Engineer: The target is a DUF1566 domain-containing protein from Celeribacter baekdonensis.

Target sequence: MTDQTSGLVWQRCAVGMEWAANESRCIGEPEGLDLNAAHDAAANAAGGWRVPTGAELETLLFDTCEGPKIDSTAFPNISSSDFGDGANFWTSTEAMPGMFYYFEFMHGYVDMHSPGFTLSALLVRDQ

Starting nanobody, numbered sequentially like the target: DVQLVESGGGLVQPGGSLRLSCAASESIFSRYNLAWYRQGPGEQRELVAVIDIDGIPGYADSVKGRFTISRDNAKNMVYLLMSNLRPEDTAVYYCNRISYDPWGQGTQVTVSS

Predicted starting complex, target first:
């Protein structure tokens, strides 16, 4: 999915899920990944995919009254309704030595964790 | 409805030590990583230290080796032990979740001879 404002291309599903075009949604479950595993998943995906920076992932935050704080048209079921269950997404931005930012899309907040913690990943590439 | 309350600030000589405390509700303490920030005169607020709910700490380079963040799960408290304080550590110190509005009152730390 191409974001016209940034010119970035986003996968519509978290790593571990697959896009079902006939249903216009993601199928399966998000894979739990530490940060190195998220980078590995991006490297193993053909097409130049990578873990987004914090600034890039922040552009996906969307202030909604209902449901996840992300554009549900572009990302119709990328996050779960619960803490730590497909809702928390790694960035490649190091907030301080040994701590990397992640975004929680159900409530729309940023936090950070050591890279050995297990979260979900949403991949991005340049056009 | 639940506040994070900072305390323990004061005036201290260079090279001295001070322990800041942050009281949190059980719901905040058990759900979110907690951090100390500081804002010096005319400066932007900056992240100083973070502790995750598993007790793993992180520190800004400017304080690493001098400050220690810790948590007491029995009391729902987060602490910042500041050692070998310098005048540039003078700031209002805040306890909060990562980049979450609103902010508390903070606690003033002044390092001066």
């Amino acid at each position: 999915m191409t974001d016209q404002t940034s010119g970035l291309v986003w996968q519509r599903c978290a790593v571990g899920m697959e896009w079902a075009a006939n249903e216009s949604r993601c199928i399966g479950e998000p894979e739990g990944l530490d940060l190195n595993a998220a980078h590995d998943a991006a490297a193993n995906a053909a097409g130049g995919w990578r873990v987004p920076t914090g600034a890039e992932l922040e552009t996906l935050l969307f202030d909604t009254c209902e449901g996840p704080k992300i554009d549900s048209t572009a990302f119709p079921n990328i996050s779960s309704s619960d803490f730590g269950d497909g809702a928390n997404f790694w960035t490649s931005t190091e907030a301080m030595p040994g701590m990397f930012y992640y975004f929680e899309f159900m409530h729309g907040y940023v936090d950070m964790h050591s890279p050995g913690f297990t979260l979900s990943a949403l991949l991005v590439r340049d056009q | 409805d639940v506040q994070l309350v900072e305390s323990g600030g004061g005036l201290v000589q260079p090279g001295g030590s001070l322990r800041l405390s942050c009281a949190a509700s059980e719901s905040i303490f058990s759900r979110y990583n907690l951090a100390w920030y500081r804002q010096g005169p005319g400066e932007q607020r900056e992240l100083v230290a973070v502790i995750d709910i598993d007790g793993i700490p992180g520190y800004a380079d400017s304080v690493k080796g001098r400050f220690t963040i810790s948590r007491d799960n029995a009391k729902n408290m987060v602490y910042l032990l500041m050692s070998n304080l310098r005048p540039e550590d003078t700031a209002v110190y805040y306890c909060n979740r990562i980049s979450y509005d609103p902010w508390g009152q903070g606690t003033q730390v002044t390092v001066s001879s």

Analyst: Every structure and outcome here is computed, and none comes from a binding measurement.

Engineer: How would binding shift if the nanobody took on D52S+D54L+R97Y?

Analyst: It is predicted to weaken. This removes two acidic side chains from CDR2 and a basic one from CDR3. Neither the start nor this candidate docks reliably, so contacts cannot explain the decline. The start remains the reference.

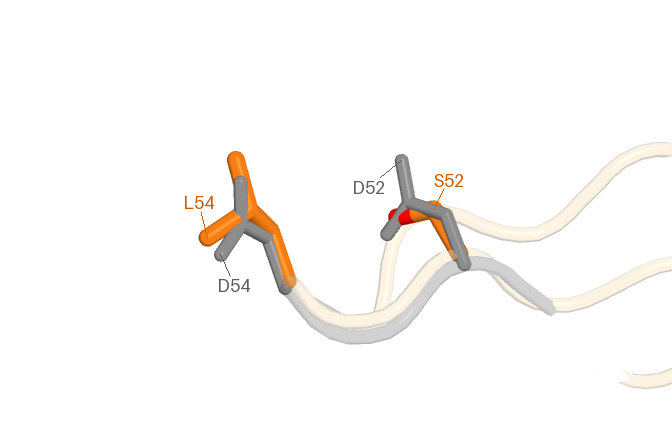
D52S and D54L, with the old binder laid onto the new pose and no target residue near enough to draw; close-ups show old side chains in gray, new ones in orange and target residues in blue. Only one of the repeated predictions is pictured each time, with dashes for its possible hydrogen bonds; the description keeps to bonds found in a majority of the models.

Engineer: Up, down, or flat: binding after V50I+D52N?

Analyst: Down, by prediction. In CDR2, Val50 grows slightly and Asp52 loses its charge. The pose stays uncertain, so neither mutation can be singled out, and both are dropped.

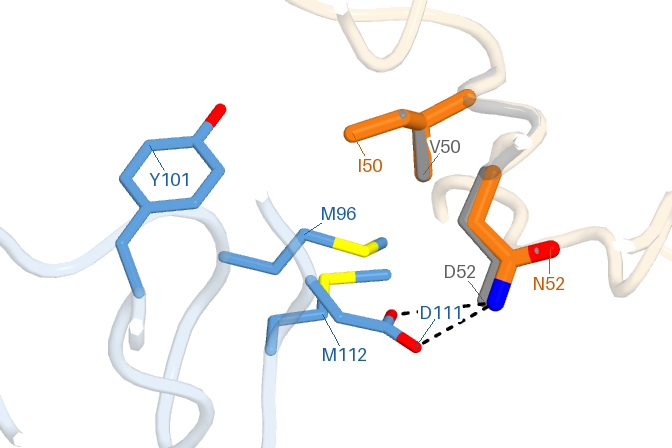
V50I and D52N near target Met96, Tyr101, Asp111 and Met112, with the old binder laid onto the new pose.

Engineer: How would you describe the impact of L34M on binding?

Analyst: Negligible, most likely. One hydrophobic CDR1 side chain replaces another of similar size, and there is still no dependable interface. Leu34 stays.

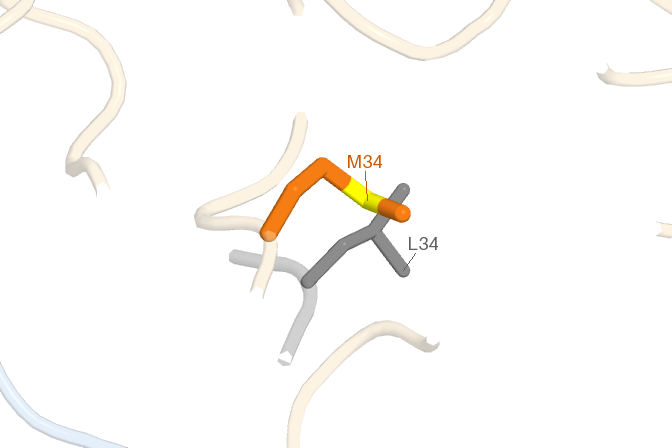
L34M, with no target residue near enough to draw.

Engineer: Is V50Y+D52T+P57W worth synthesizing if my goal is tighter binding?

Analyst: No, it is predicted to bind worse. CDR2 gains two bulky aromatics and loses a charge without finding a clear placement on the target. The reference is unchanged.

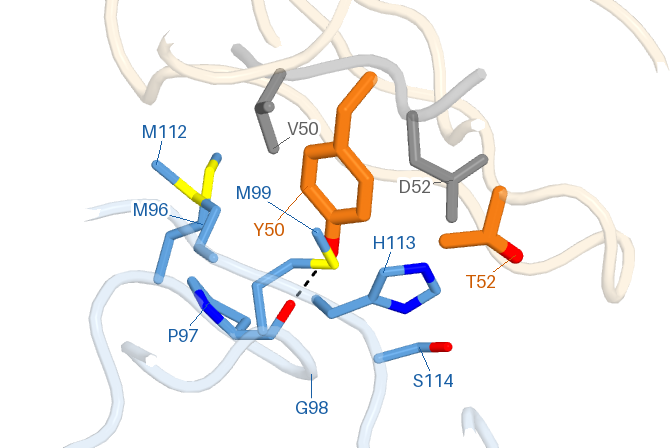
V50Y and D52T near target Met96, Pro97, Met99, Met112 and His113.

Engineer: Would V50I+Y59K+R97P strengthen how the binder grips the target?

Analyst: No, the modelled grip weakens. CDR2 gains a little bulk and a positive charge, while CDR3 trades arginine for a rigid proline. With docking still unresolved, the cause is unclear, and we keep the start.

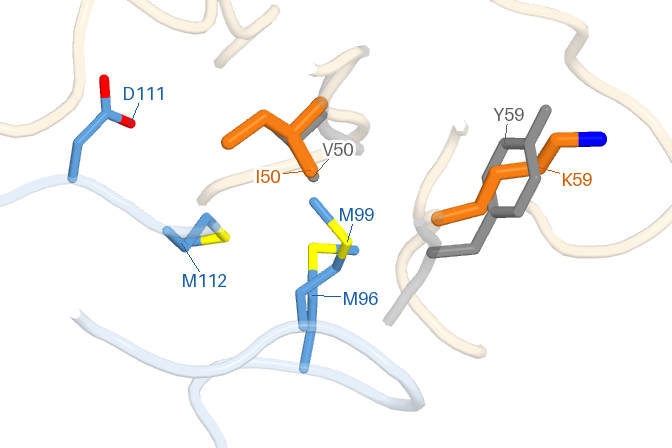
V50I and Y59K, with target Met96, Met99, Asp111 and Met112.

Engineer: Should I expect R31I+I53T to boost binding?

Analyst: Yes, a boost is predicted, and a credible pose emerges. Ile31 in CDR1 rests against target Phe83, a natural partner for a hydrophobic side chain. The smaller, polar Thr53 in CDR2 grazes target His113 and Phe117. Either mutation could be responsible, and both go into the new reference.

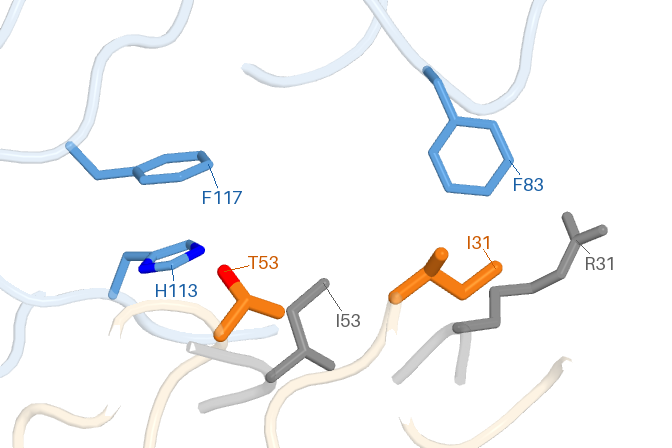
R31I and I53T, with target Phe83, His113 and Phe117.

Engineer: How would binding shift with Y32R+I98K?

Analyst: It would likely weaken sharply. Binder Tyr32 has no lasting contact, but Ile98 in CDR3 lies against target Asp111 and Met112. With both made positive, the pose becomes unreliable. Despite the nearby aspartate, lysine may be a poor substitute for that hydrophobic contact, though Arg32 could also be at fault. Neither is kept.

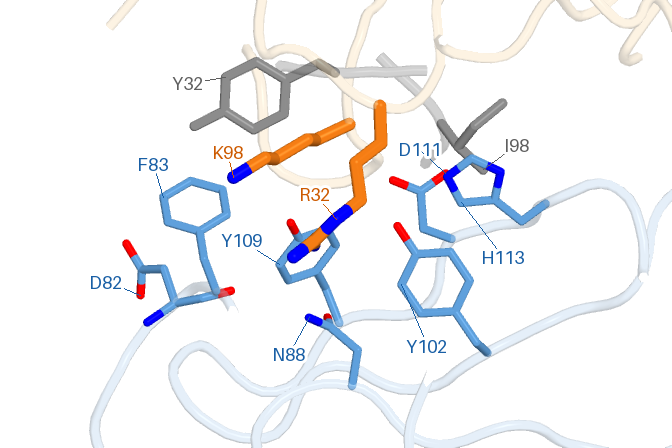
Y32R and I98K laid onto the earlier design's pose, with target residues including Phe83, Tyr109 and Asp111.

Engineer: Up, down, or flat after I31A+G58L+I98V?

Analyst: Far down, in the prediction, and the defined pose is lost. The candidate shortens the side chains that meet target Phe83, Asp111 and Met112. It also puts leucine where binder Gly58 skims target Met96, Pro97 and Met99. Lost contact or crowding could each explain it, and the reference stands.

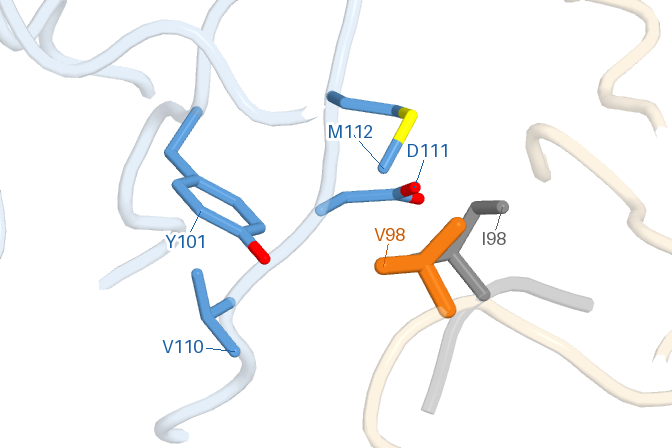
I98V, with target Tyr101, Val110, Asp111 and Met112.

Engineer: What is the impact of G58S alone?

Analyst: Strongly positive, most likely. Where glycine only brushes the target loop, Ser58 in CDR2 sits against Met96 and Met99 and hydrogen-bonds to the backbone of Pro97. A small hydroxyl-bearing side chain seems to fit this spot and anchor it.

The interface also adjusts: binder Asp52 meets target Met99 and Asp54 meets His113, while binder Ile31 leaves Phe83 and Asn33 leaves His113. This becomes the reference.

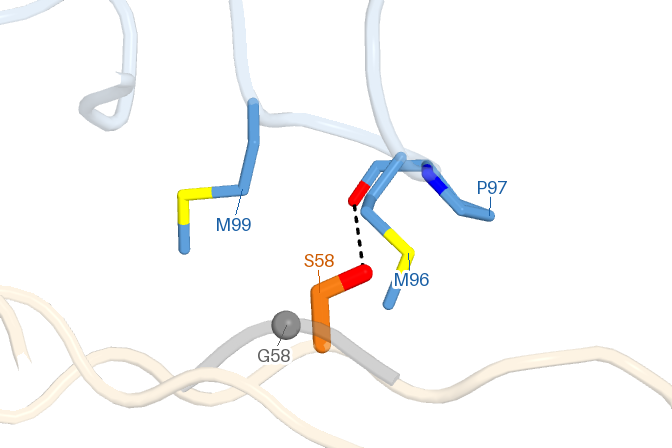
G58S, with target Met96, Pro97 and Met99.

Engineer: Is P57T+S58G+S99D worth making for tighter binding?

Analyst: No, it is expected to bind much worse. Binder positions 57 and 99 stay marginal, near target Met99 and Val110 respectively. Gly58 gives up the hydrogen bond to Pro97, and binder Asp54 loses His113. Binder Asn33 regains His113 and Tyr100 reaches target Tyr109, evidently without compensating. Losing the serine is the likeliest cause, given its effect alone, so we keep the reference.

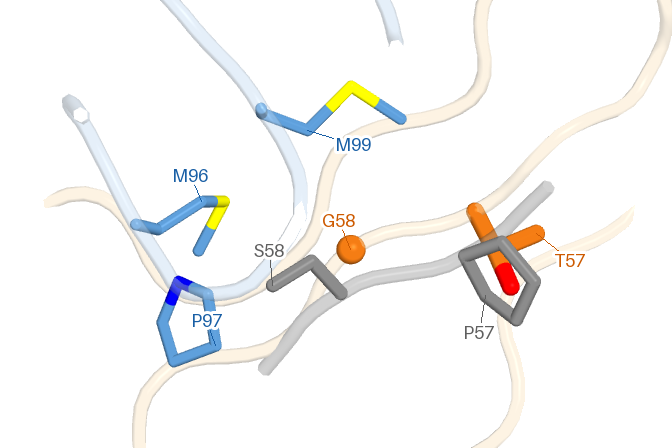
S58G and P57T, with target Met96, Pro97 and Met99.

Engineer: Would F29L+Y32H+N33S strengthen the grip?

Analyst: Yes, the computed grip strengthens. In CDR1, position 29 has no steady contact either way. His32, unlike the tyrosine, leans on target Tyr109 and hydrogen-bonds to Asp111. Ser33 keeps the asparagine's bond to the backbone of target Met112 but gives up its contacts with Tyr102 and Asp111.

The shorter serine may leave room for histidine to take over at Asp111, though no mutation is isolated. All three join the reference.

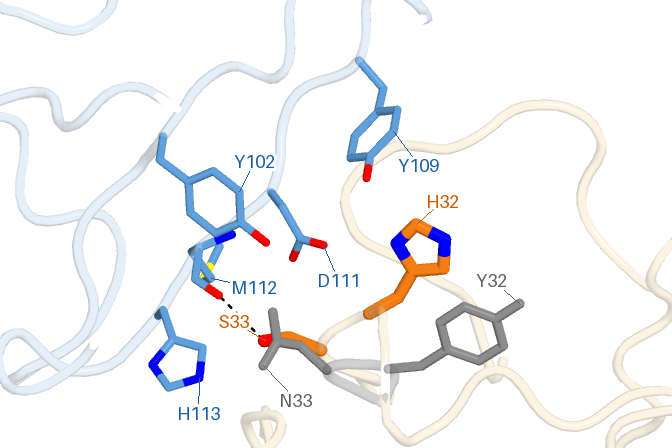
N33S and Y32H, with target Tyr102, Tyr109, Asp111, Met112 and His113.

Engineer: Should I expect a boost from D101E?

Analyst: No, expect no change. This CDR3 mutation keeps the charge and adds a methylene, and neither side chain engages the target consistently. Asp101 stays.

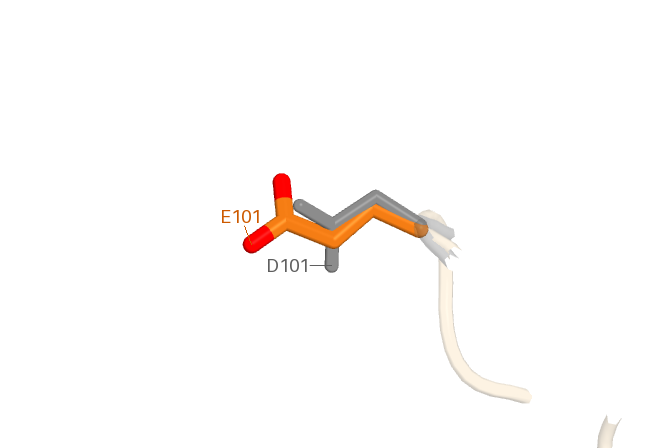
D101E, with no target residue near enough to draw.

Engineer: How would binding shift with S99R?

Analyst: It would probably not shift. Binder Ser99 has no stable partner, whereas arginine forms a salt bridge with target Glu58 and touches Val110. Meanwhile, framework Leu47 loses target Met112. The cost of ordering and desolvating a long, charged side chain may cancel the gain, and the mutation is not adopted.

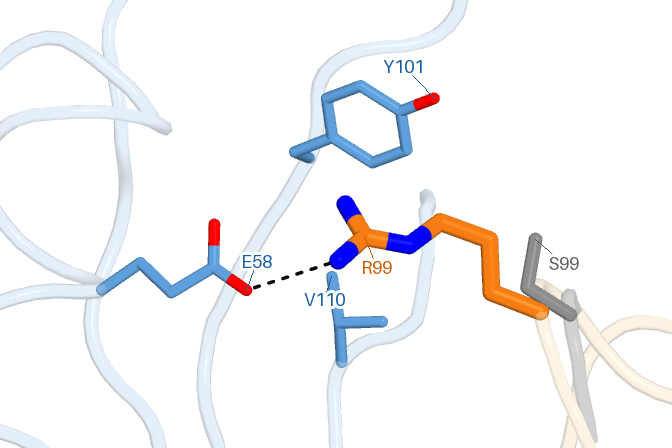
S99R, with target Glu58, Tyr101 and Val110.

Engineer: Up, down, or flat with Y59T?

Analyst: Flat, as modelled. Tyrosine and threonine at this CDR2 position both only skim target Met96 and Pro97, so the ring appears to contribute little. The reference keeps Tyr59.

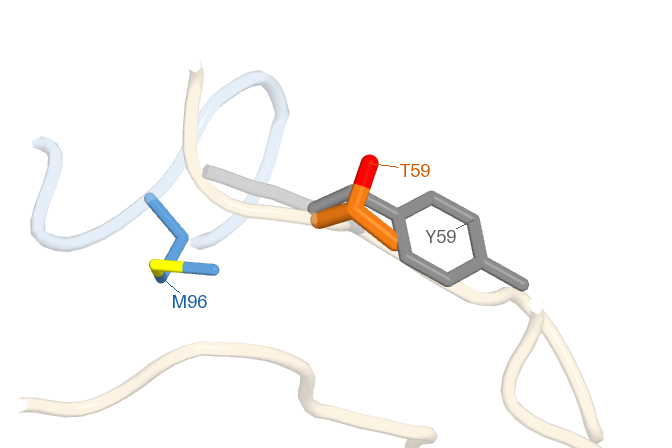
Y59T, with target Met96.

Engineer: How would you describe the impact of P57L?

Analyst: Negligible, most likely. Leucine in this CDR2 position gets no more than proline's glancing contact with target Met99. Binder Leu47 loses target Met112, at no apparent cost. Pro57 stays.

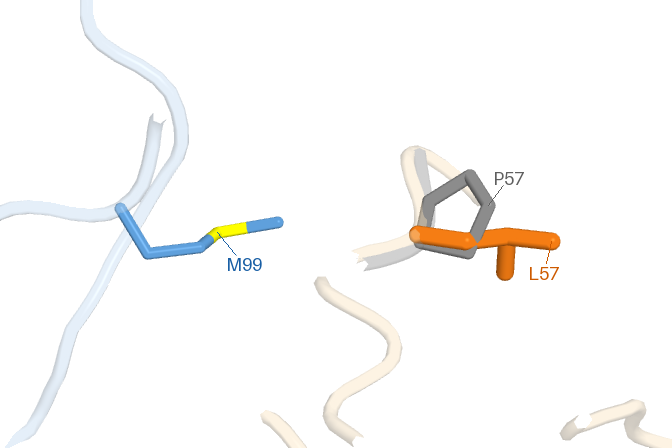
P57L, with target Met99.

Engineer: Is S58E worth synthesizing?

Analyst: No, it is predicted to bind far worse. Glutamate lies against target Gly98 and Met99 but lacks serine's hydrogen bond to the Pro97 backbone, and binder Ile56 loses Met99. A carboxylate cannot normally donate to a backbone carbonyl, and its size and charge probably suit this methionine-rich loop poorly. Ser58 stays.

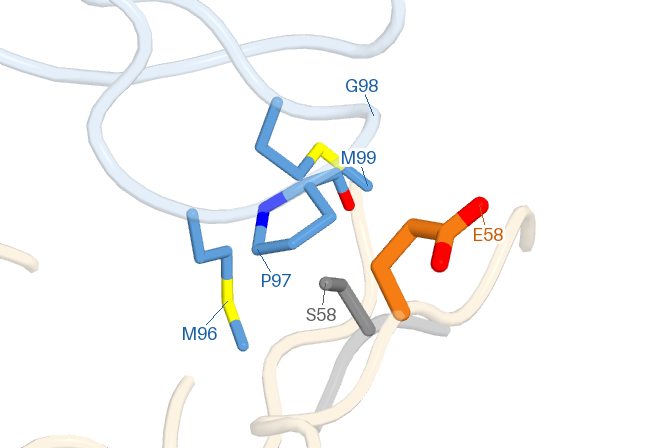
S58E, with target Met96, Pro97, Gly98 and Met99.

Engineer: Would V50M strengthen the grip?

Analyst: No, predicted binding stays roughly where it is. Both side chains nestle among target Met96, Met99 and Met112, suggesting this patch accepts either hydrophobic residue. Binder Ser58 gains Met96, while His32 loses its bond to Asp111 and Leu47 loses Met112. We keep Val50.

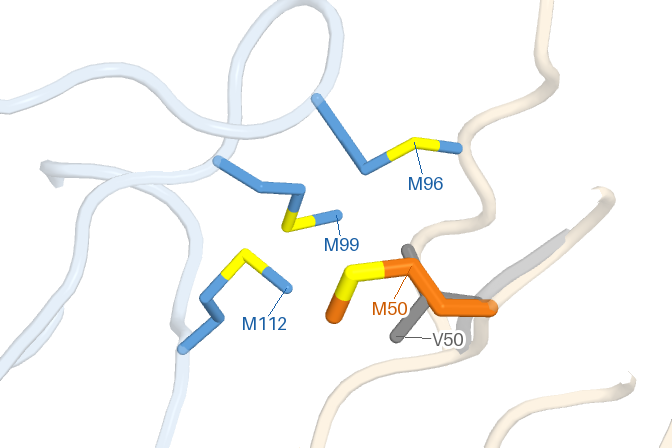
V50M, with target Met96, Met99 and Met112.

Engineer: Should I expect I56V+S99R to boost binding?

Analyst: No, expect little change. Valine in CDR2 preserves isoleucine's contacts with target Met99 and Ser114, so the extra carbon seems dispensable. Binder Arg99 again pairs with target Glu58 and touches Val110, and Leu47 again loses Met112. The reference holds.

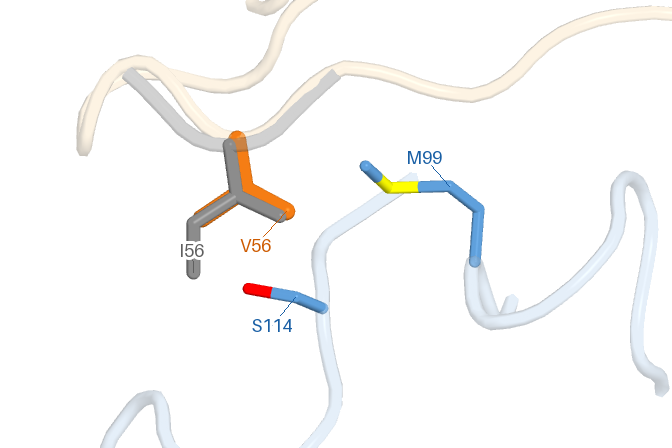
I56V, with target Met99 and Ser114.

Engineer: How would binding shift with V50T+S58G?

Analyst: It would likely weaken greatly. The polar Thr50 keeps target Met96 and Met112 but loses Met99. Gly58 forfeits the Pro97 hydrogen bond and only brushes that loop, while binder Asp54 picks up target Phe117. Losing the serine could account for the decline, so threonine's share is unknown. Neither is kept.

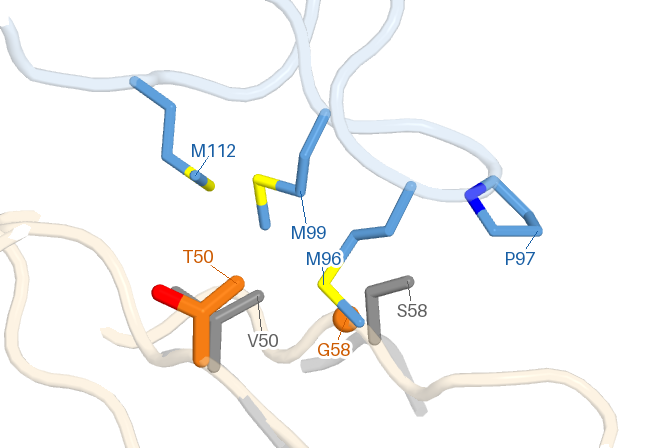
V50T and S58G, with target Met96, Pro97, Met99 and Met112.

Engineer: Which design is best overall?

Analyst: The one carrying F29L+R31I+Y32H+N33S+I53T+G58S. It is predicted to bind far better than the start, with a confidently modelled interface.

Final sequence: DVQLVESGGGLVQPGGSLRLSCAASESILSIHSLAWYRQGPGEQRELVAVIDTDGIPSYADSVKGRFTISRDNAKNMVYLLMSNLRPEDTAVYYCNRISYDPWGQGTQVTVSS

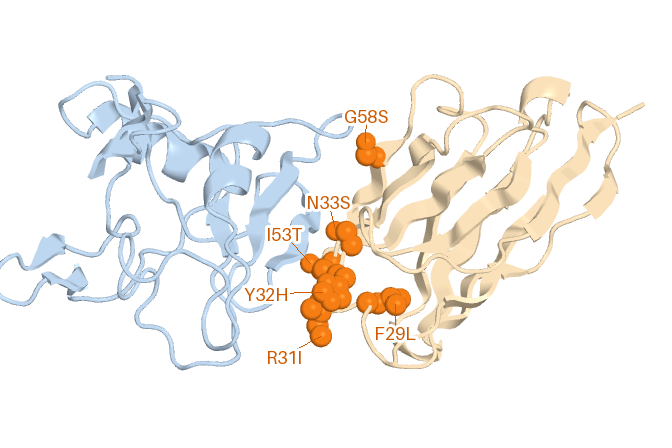
The whole final complex, with the target in pale blue, the binder in pale orange and side chains that differ from the start as orange spheres.

Engineer: What does this target want from a binder?

Analyst: The predictions favor hydrophobic cover for its Met96, Met99 and Met112, supplied by binder Leu47, Val50, Ile56 and Ile98, with methionine tolerated at 50 and valine at 56. The clearest preference is serine at binder position 58, small and able to hydrogen-bond to the target's Pro97 backbone.

Polar partners line the target stretch from Asp111 to Ser114. Binder His32 bonds to Asp111 beside Tyr109, Ser33 to the Met112 backbone, Asp52 to His113 and Ser114, and Thr53 to His113, which Asp54 also touches. Their individual contributions remain unresolved.

The predictions argue against glycine or glutamate at binder position 58. They also suggest caution with lysine or valine at 98, though those appear only alongside other mutations. The single mutations at binder positions 57, 59, 99 and 101 bring no predicted gain, even when one adds a salt bridge.